The target was a polymerase beta nucleotidyltransferase domain-containing protein from the Microgenomates group, with this sequence: MSKYEKRLKQLVEILSEFKPEKIYTYGSWTKGSAKKDSDIDLALVVKTNSDTLELKREIAVKLFDEKYPYDLEPDIRVITKDVFNYRLSKGDPFVSNVAAGRLIYES

The starting binder was a nanobody: EVQLVESGGGVVQPGGSLRLSCVASRINVGDEDMAWYRQTPGNQRDWLATILISGLTIYADSVKGRFTVSRDNAKNTVYLQMNSLRPEDTALYYCRDFQDGYWGQGTLVTVSS

The predicted pose of the binder on its target:
């Protein structure tokens, strides 16, 4: 199991405890263009009316408490379902790239 | 039409083990991300584990260390090995084809003394 796979597994297992609606991974690792120290890109789609800033803080605390090693940096985005769907309907390049990535968790 | 058929459920004492099977048709389990869920009466299904096409397995905290997902591509089957079973593991267990969203009918696991 590669370092990337070990860290992806750790991150997704931690993030699933927050019960998001979906977790996507995307970016260079999913496209085969990653360098050995490339960030791990993850997006959480959460229920409408979630406080995404508070959730990002809670995630950061949880990663610290779980002693995530940060040898591969996690880039974690938190987006509410309504905002995600709206931006996708407008052809937003970032959300479109996330949706074209890989769905690895759904509640 | 994709069909997923779970089997291997039954009645077991606390601390016991069971292995569930999910046999697929019309898809190759080795080409799909597959997942296991469970459901208790009156509740939504709970995600338990995912096995990715790569073979990477990801677990919910409630089952990590006790449950193991695997697959046998020759038999077109995904397995859930359940060890150290507890009464709270009593549920209807489902497998799911994650890309297309197909569900099986479920297999009942009852853990009681």
């Amino acid at each position: 199991m590669s370092k990337y796979e070990k860290r992806l597994k750790q991150l997704v297992e931690i993030l699933s405890e927050f019960k998001p609606e979906k977790i996507y991974t995307y970016g260079s690792w999913t496209k085969g263009s990653a360098k050995k120290d490339s960030d791990i890109d993850l997006a959480l789609v959460v229920k409408t009316n979630s406080d995404t800033l508070e959730l990002k803080r809670e995630i950061a605390v949880k990663l610290f408490d779980e002693k995530y090693p940060y040898d591969l940096e996690p880039d974690i985005r938190v987006i509410t379902k309504d905002v995600f769907n709206y931006r996708l309907s407008k052809g937003d390049p970032f959300v479109s790239n996330v949706a074209a990535g890989r769905l690895i968790y759904e509640s | 039409e994709v069909q997923l058929v779970e089997s291997g459920g039954g009645v077991v004492q606390p601390g016991g083990s069971l292995r569930l099977s999910c046999v697929a048709s019309r898809i190759n389990v080795g080409d799909e991300d597959m997942a296991w869920y469970r459901q208790t009466p009156g509740n939504q299904r709970d995600w338990l584990a995912t096995i990715l096409i790569s073979g990477l397995t990801i677990y919910a905290d409630s089952v990590k260390g006790r449950f193991t997902v695997s697959r046998d591509n020759a038999k077109n089957t995904v397995y859930l090995q359940m060890n150290s079973l507890r009464p709270e593991d009593t549920a209807l267990y489902y497998c799911r084809d994650f890309q297309d969203g197909y569900w099986g009918q479920g297999t009942l696991v009852t853990v009681s003394s």

The site paired a target helix, running through E5, K9, V12, E13 and E17, with a strand spanning R102 to E106. The binder's CDR2 lay across both, CDR1 and CDR3 met the strand, and framework residues contributed as well. Numbering is sequential along each chain, with no antibody scheme applied. All structures and outcomes here were computed, not measured. Each candidate was made from the best design so far, the parent, and compared with it.

The first candidate was L52Y/R96N. Binder L52, in CDR2, rested against target R102 and I104, while R96, in CDR3, formed a salt bridge with target E106. Swapped into the parent, the pair severely impaired predicted binding, and no reliable pose emerged. Asparagine gave up the charge and tyrosine added bulk, but their effects could not be separated.

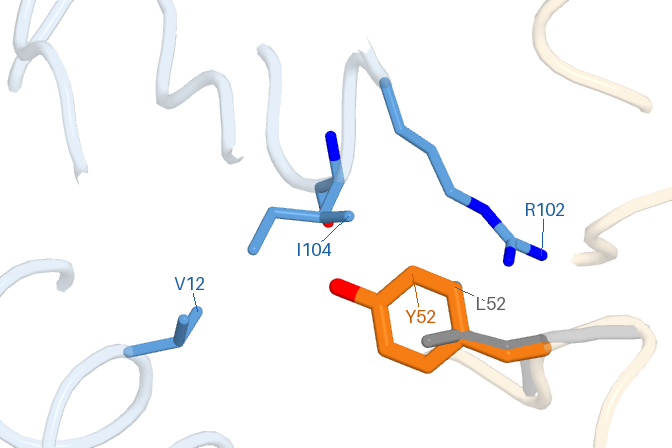
L52Y overlaid on the parent's pose near target V12, R102 and I104, with the old side chain gray, the new one orange and target residues blue. These views use one predicted model apiece and draw its polar contacts as dashes; the description keeps to bonds found in a majority of the models.

I58F changed a CDR2 residue that lay against V12 and E13 of the target helix. Following this substitution, the target was predicted to be bound far worse, with no dependable placement of the binder. The larger ring may have been hard to accommodate in this parent.

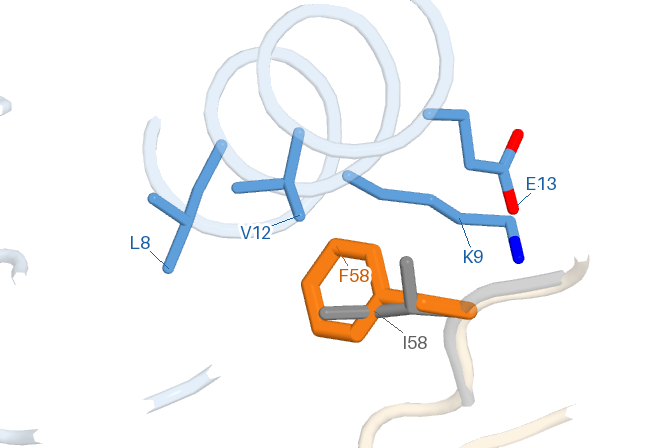
I58F overlaid on the parent's pose beside target L8, K9, V12 and E13.

D33R/R96N altered the salt bridges from CDR1's D33 to target R102 and from binder R96 to target E106. Together, the substitutions made the binder a much poorer predicted partner, without a trustworthy pose. An arginine facing R102 could have been repulsive, though the loss of R96 might have sufficed.

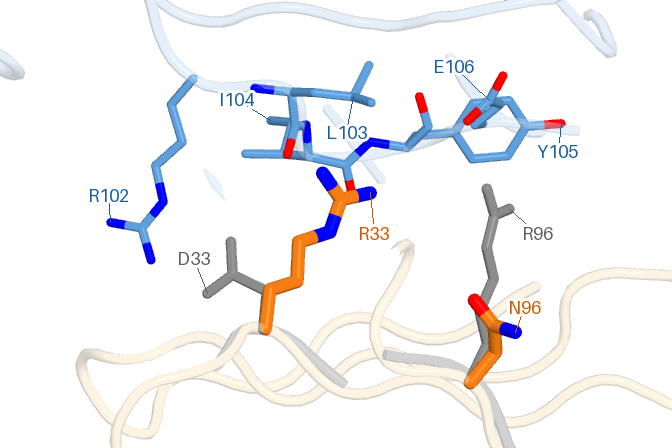
D33R/R96N overlaid on the parent's pose along target R102 to E106.

R96W changed only the arginine paired with target E106. With it, the modelled association deteriorated sharply, and the binder could not be placed with confidence. Tryptophan offers a broad surface but no positive charge for the glutamate.

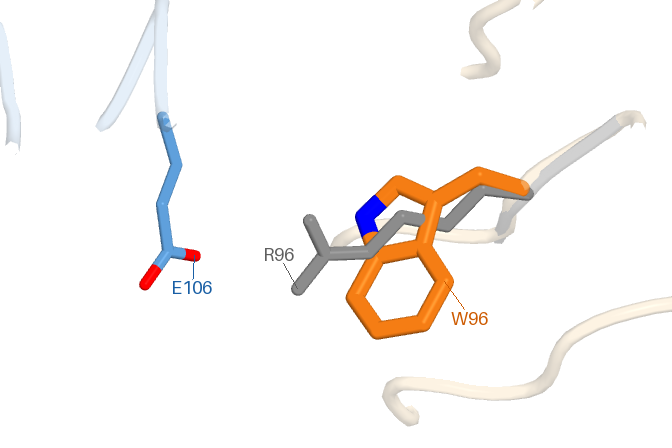
R96W overlaid on the parent's pose next to target E106.

L52W enlarged the leucine lying on target R102 and I104. It weakened predicted affinity. The indole kept I104, left R102 and reached L8, K9 and V12 on the target helix, so touching more of the target was no guarantee of a better fit.

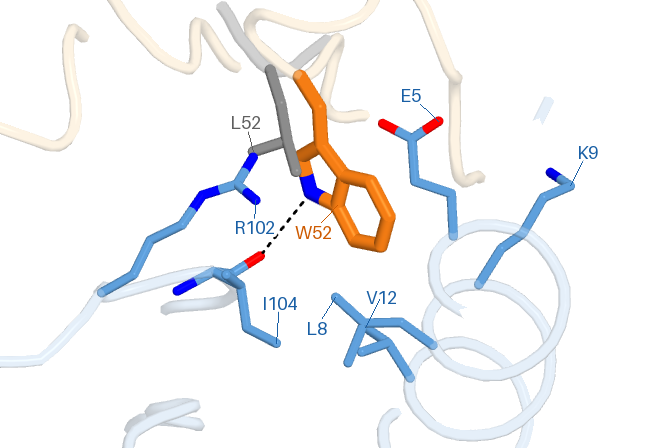
L52W among target E5, L8, K9, V12, R102 and I104.

I58N/F98Y changed the isoleucine on target V12 and E13 along with CDR3's F98, which covered target I104, Y105 and E106. Against the parent, the variant ranked far lower for predicted binding and had no convincing pose. Both substitutions put polar groups into packing positions, and either could have been costly.

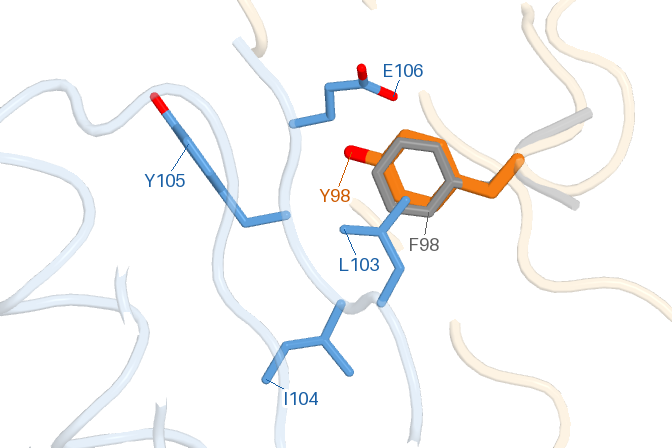
F98Y overlaid on the parent's pose along target L103 to E106.

L52E/L56I involved two CDR2 leucines, L52 on target R102 and I104, and L56 on target M1, E5 and K9. Introducing the pair greatly impaired modelled binding and left the pose uncertain. Glutamate might have paired with R102, but it also brought a charge beside hydrophobic I104, while isoleucine's branching could have disturbed the fit on the helix.

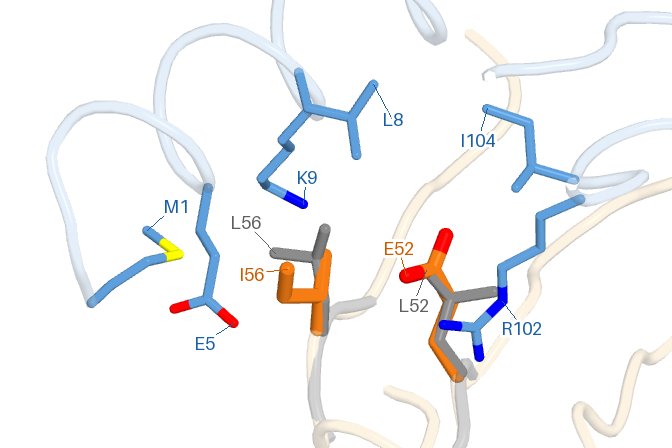
L52E/L56I overlaid on the parent's pose near target M1, E5, L8, K9, R102 and I104.

F98L replaced the ring lying over target I104, Y105 and E106. After this change, the target was predicted to be bound better, and the candidate became the parent. Leucine concentrated its packing on I104, suggesting that a smaller aliphatic side chain sat more comfortably on the strand.

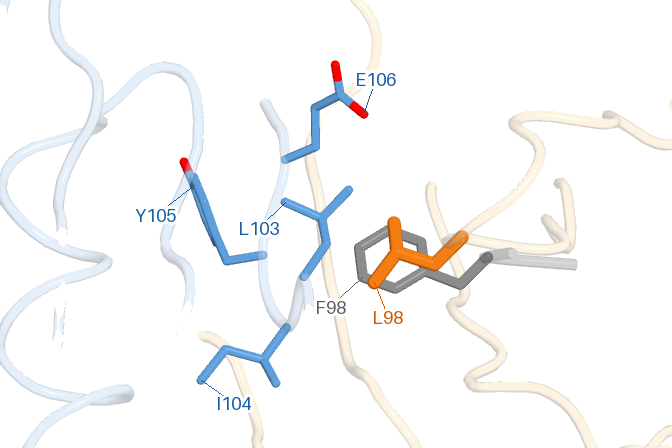
F98L beside target L103, I104, Y105 and E106.

N28F/I58F combined a CDR1 position that had no persistent target contact with the isoleucine on target V12 and E13. The pair made the binder no different in predicted binding and was not kept. F28 stayed out of the interface, while F58 reached target L8, K9, V12 and I104.

The pose also shifted. Framework W47 left target S16 and gained I104 and E106, framework Y37 exchanged its hydrogen bond to the backbone of target E106 for another to that residue, and binder T50 lost its hydrogen bond to the target I104 backbone. Gains and losses may have cancelled. The ring was now tolerated, perhaps because L98 allowed the adjustment.

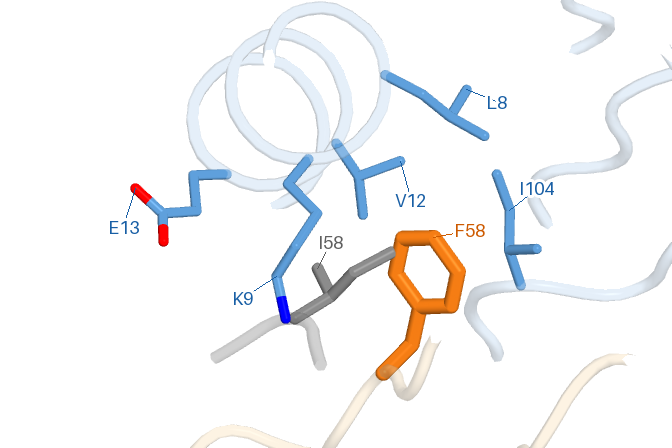
I58F among target L8, K9, V12, E13 and I104.

S54P/I58F paired the same change over target V12 and E13 with one at a CDR2 serine that grazed target E5. The modelled association seemed to hold, and the parent was retained. P54 only brushed target R102, while F58 made the same contacts as before, with the same shift and trade of hydrogen bonds. The repetition pointed to F58 as the cause of the movement.

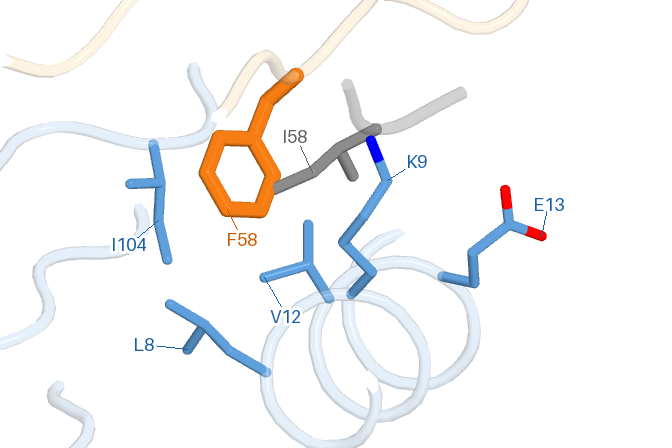
I58F with target L8, K9, V12, E13 and I104 around it.

R96Q put a neutral amide in place of the arginine bridging to target E106. It drastically weakened predicted affinity, leaving no reliable pose. Glutamine is fairly long and can donate hydrogen bonds, so this result, alongside R96W, suggested that the charge itself mattered.

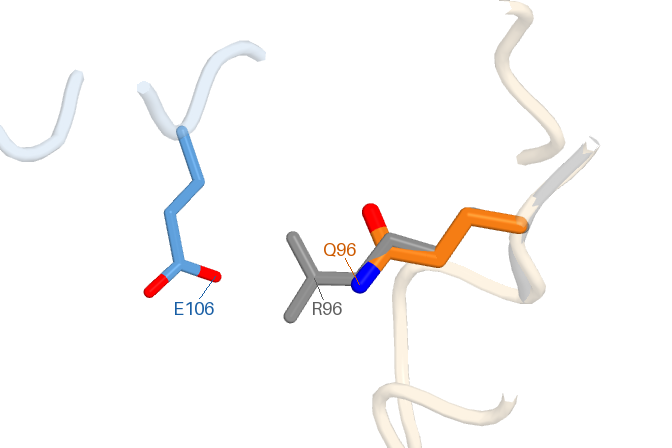
R96Q overlaid on the parent's pose next to target E106.

D33T changed the CDR1 aspartate paired with target R102. Compared with the parent, the variant ranked far higher for predicted binding and took its place. The salt bridge was gone, and threonine merely grazed target L103, so the contacts did not explain the gain. Possibly a charge here cost more to desolvate than the pairing repaid.

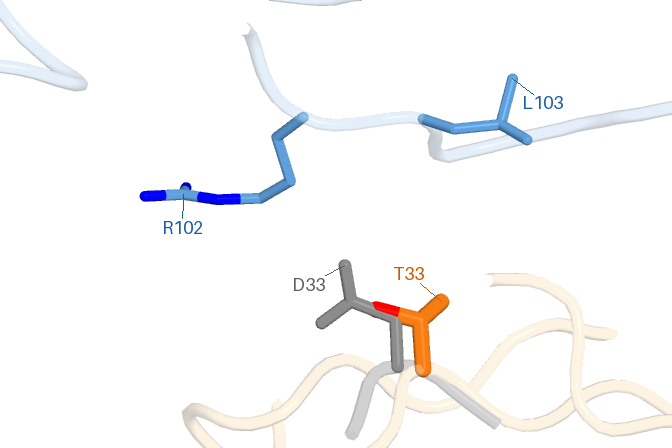
D33T near target R102 and L103.

L52Q/L98M changed two leucines on the target strand, where L52 now contacted I104 and L98 contacted L103 and I104. Placed in the new parent, the pair badly impaired predicted binding, and no credible pose was found. A polar amide and a more flexible side chain may both have loosened the packing around target I104.

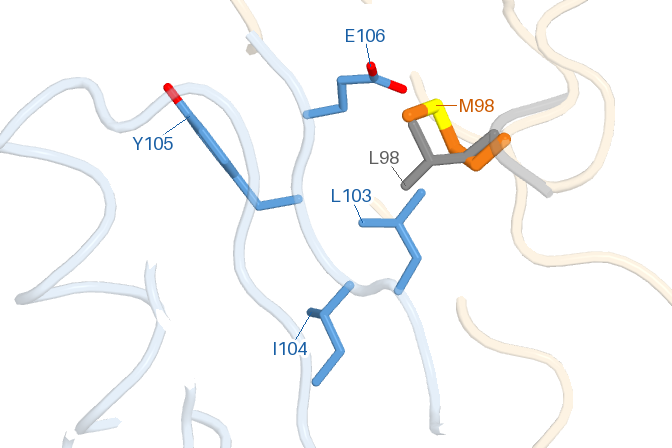
L98M overlaid on the parent's pose along target L103 to E106.

T50A/Y59N fell within CDR2. T50 lay against target I104 and hydrogen-bonded to its backbone, while Y59 used its own backbone to bond to target E13. Following these substitutions, the target was expected to be bound far worse. N59 kept the backbone bond, but A50 scarcely reached I104, and binder Y37 stopped packing against target E106. Losing the threonine hydroxyl was a plausible cause, although Y59N could also have contributed.

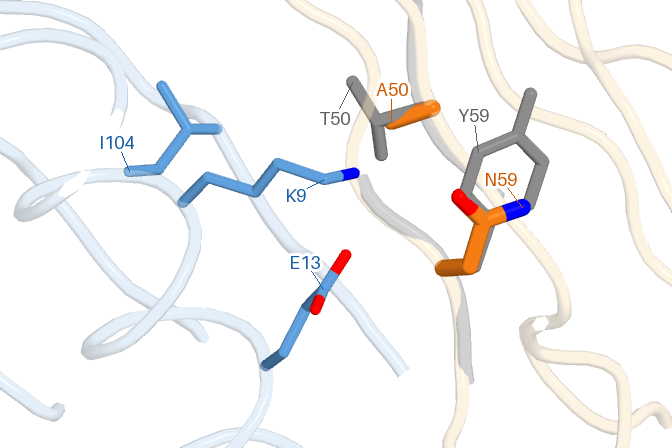
T50A/Y59N with target K9, E13 and I104.

L98I exchanged the leucine on target L103 and I104 for its isomer. This made the binder a poorer predicted partner. Isoleucine touched the same residues, so the difference presumably lay in shape, with branching next to the backbone fitting less well.

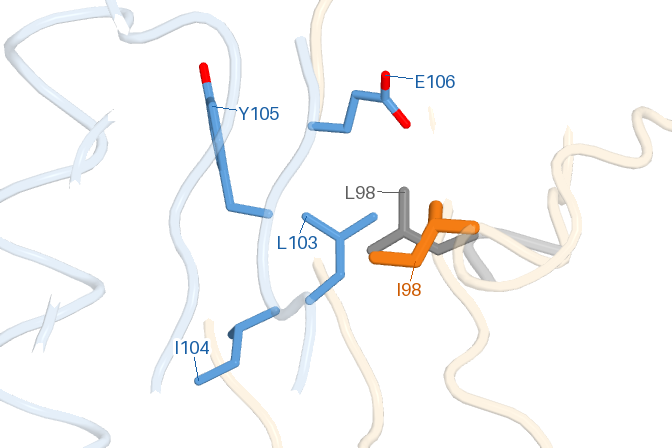
L98I beside target L103, I104, Y105 and E106.

L56K placed a charge where leucine lay on target M1, E5 and K9. With it, the computed association deteriorated greatly, and the pose became unreliable. Target E5 offered a potential partner, but lost hydrophobic packing and the nearby target K9 probably outweighed that.

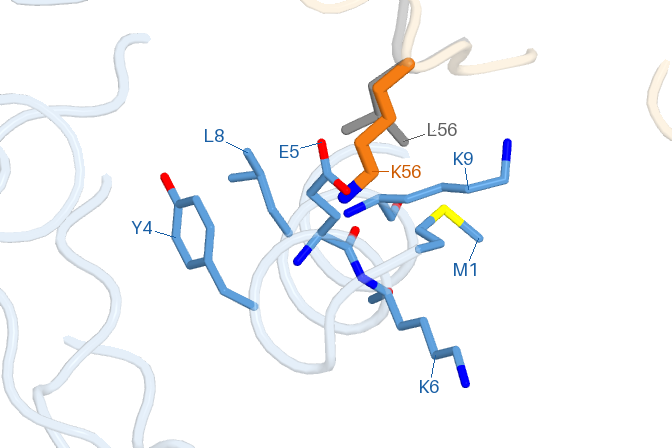
L56K overlaid on the parent's pose near target M1, Y4, E5, K6, L8 and K9.

L52W/L98D changed the leucine on target I104 and the one on target L103 and I104. The pair sharply weakened predicted affinity and gave no dependable pose. L52W had been unfavorable alone in an earlier parent, and a carboxylate against those hydrophobic residues likely added to the cost.

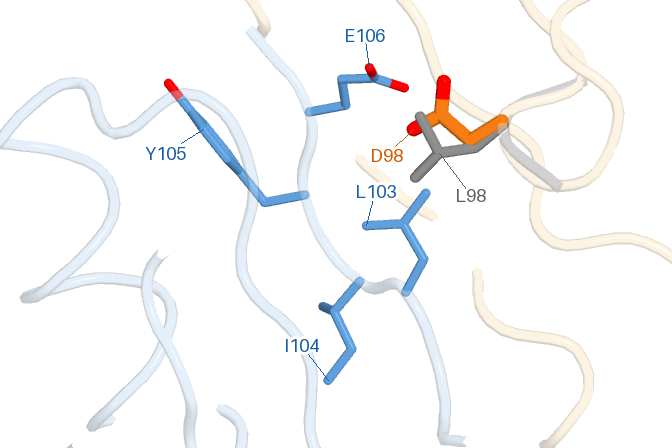
L98D overlaid on the parent's pose along target L103 to E106.

I53V/I58F trimmed a CDR2 residue with no lasting target contact and enlarged the one now lying on target K9, V12 and E13. Measured against the parent's prediction, the variant ranked higher for binding and was carried forward. V53 stayed clear of the target, while F58 linked L8, K9 and V12 of the target helix to I104 on the strand. Binder L52 regained target R102, L56 lost target K9, and T50 kept its hydrogen bond. The ring may have fitted better with T33 and L98 in place, but its contribution was not isolated from that of I53V.

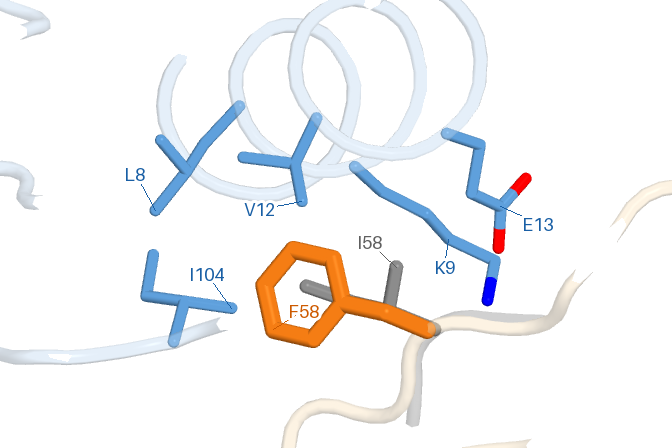
I58F amid target L8, K9, V12, E13 and I104.

That candidate was the best overall. It carried D33T/I53V/I58F/F98L, had a confidently modelled interface, and was predicted to bind far better than the starting design. Its sequence was: EVQLVESGGGVVQPGGSLRLSCVASRINVGDETMAWYRQTPGNQRDWLATILVSGLTFYADSVKGRFTVSRDNAKNTVYLQMNSLRPEDTALYYCRDLQDGYWGQGTLVTVSS

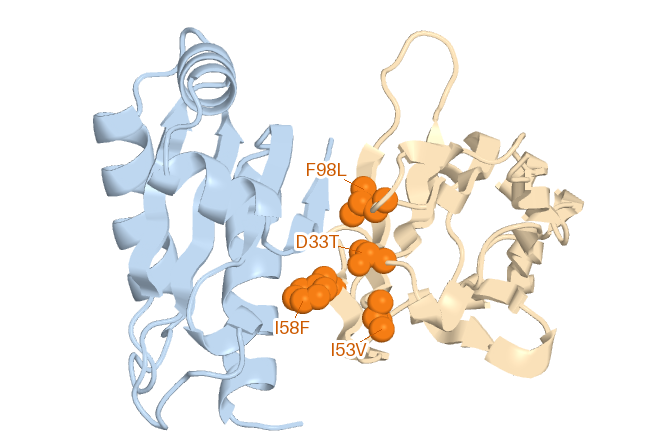
The final complex, with the target pale blue, the binder pale orange and the side chains that differ from the start shown as orange spheres.

For this target, the predictions favored well-fitted hydrophobic packing around its I104 and the adjoining helix. On the binder, that meant leucine at 98 over phenylalanine or isoleucine, leucine at 52 over tryptophan, and leucine at 56 over lysine. Phenylalanine at 58 could span helix and strand, but it was strongly disfavored in the starting design and accompanied a gain only alongside T33, V53 and L98.

Among the polar positions, the predictions favored arginine at 96 facing target E106, and small, neutral threonine at 33 despite the salt bridge it gave up. The best model also retained hydrogen bonds from binder T50 and Y37 to the backbone of the target strand, backbone bonds from binder T57 and Y59 to the helix, W47 against target S16 and Y105, and a salt bridge from K64 to target E13, though none was tested alone. The changes to avoid, by these predictions, were removing the charge at 96, adding bulk at 52, and bringing charged or polar side chains into the hydrophobic contacts, the last resting mostly on paired substitutions.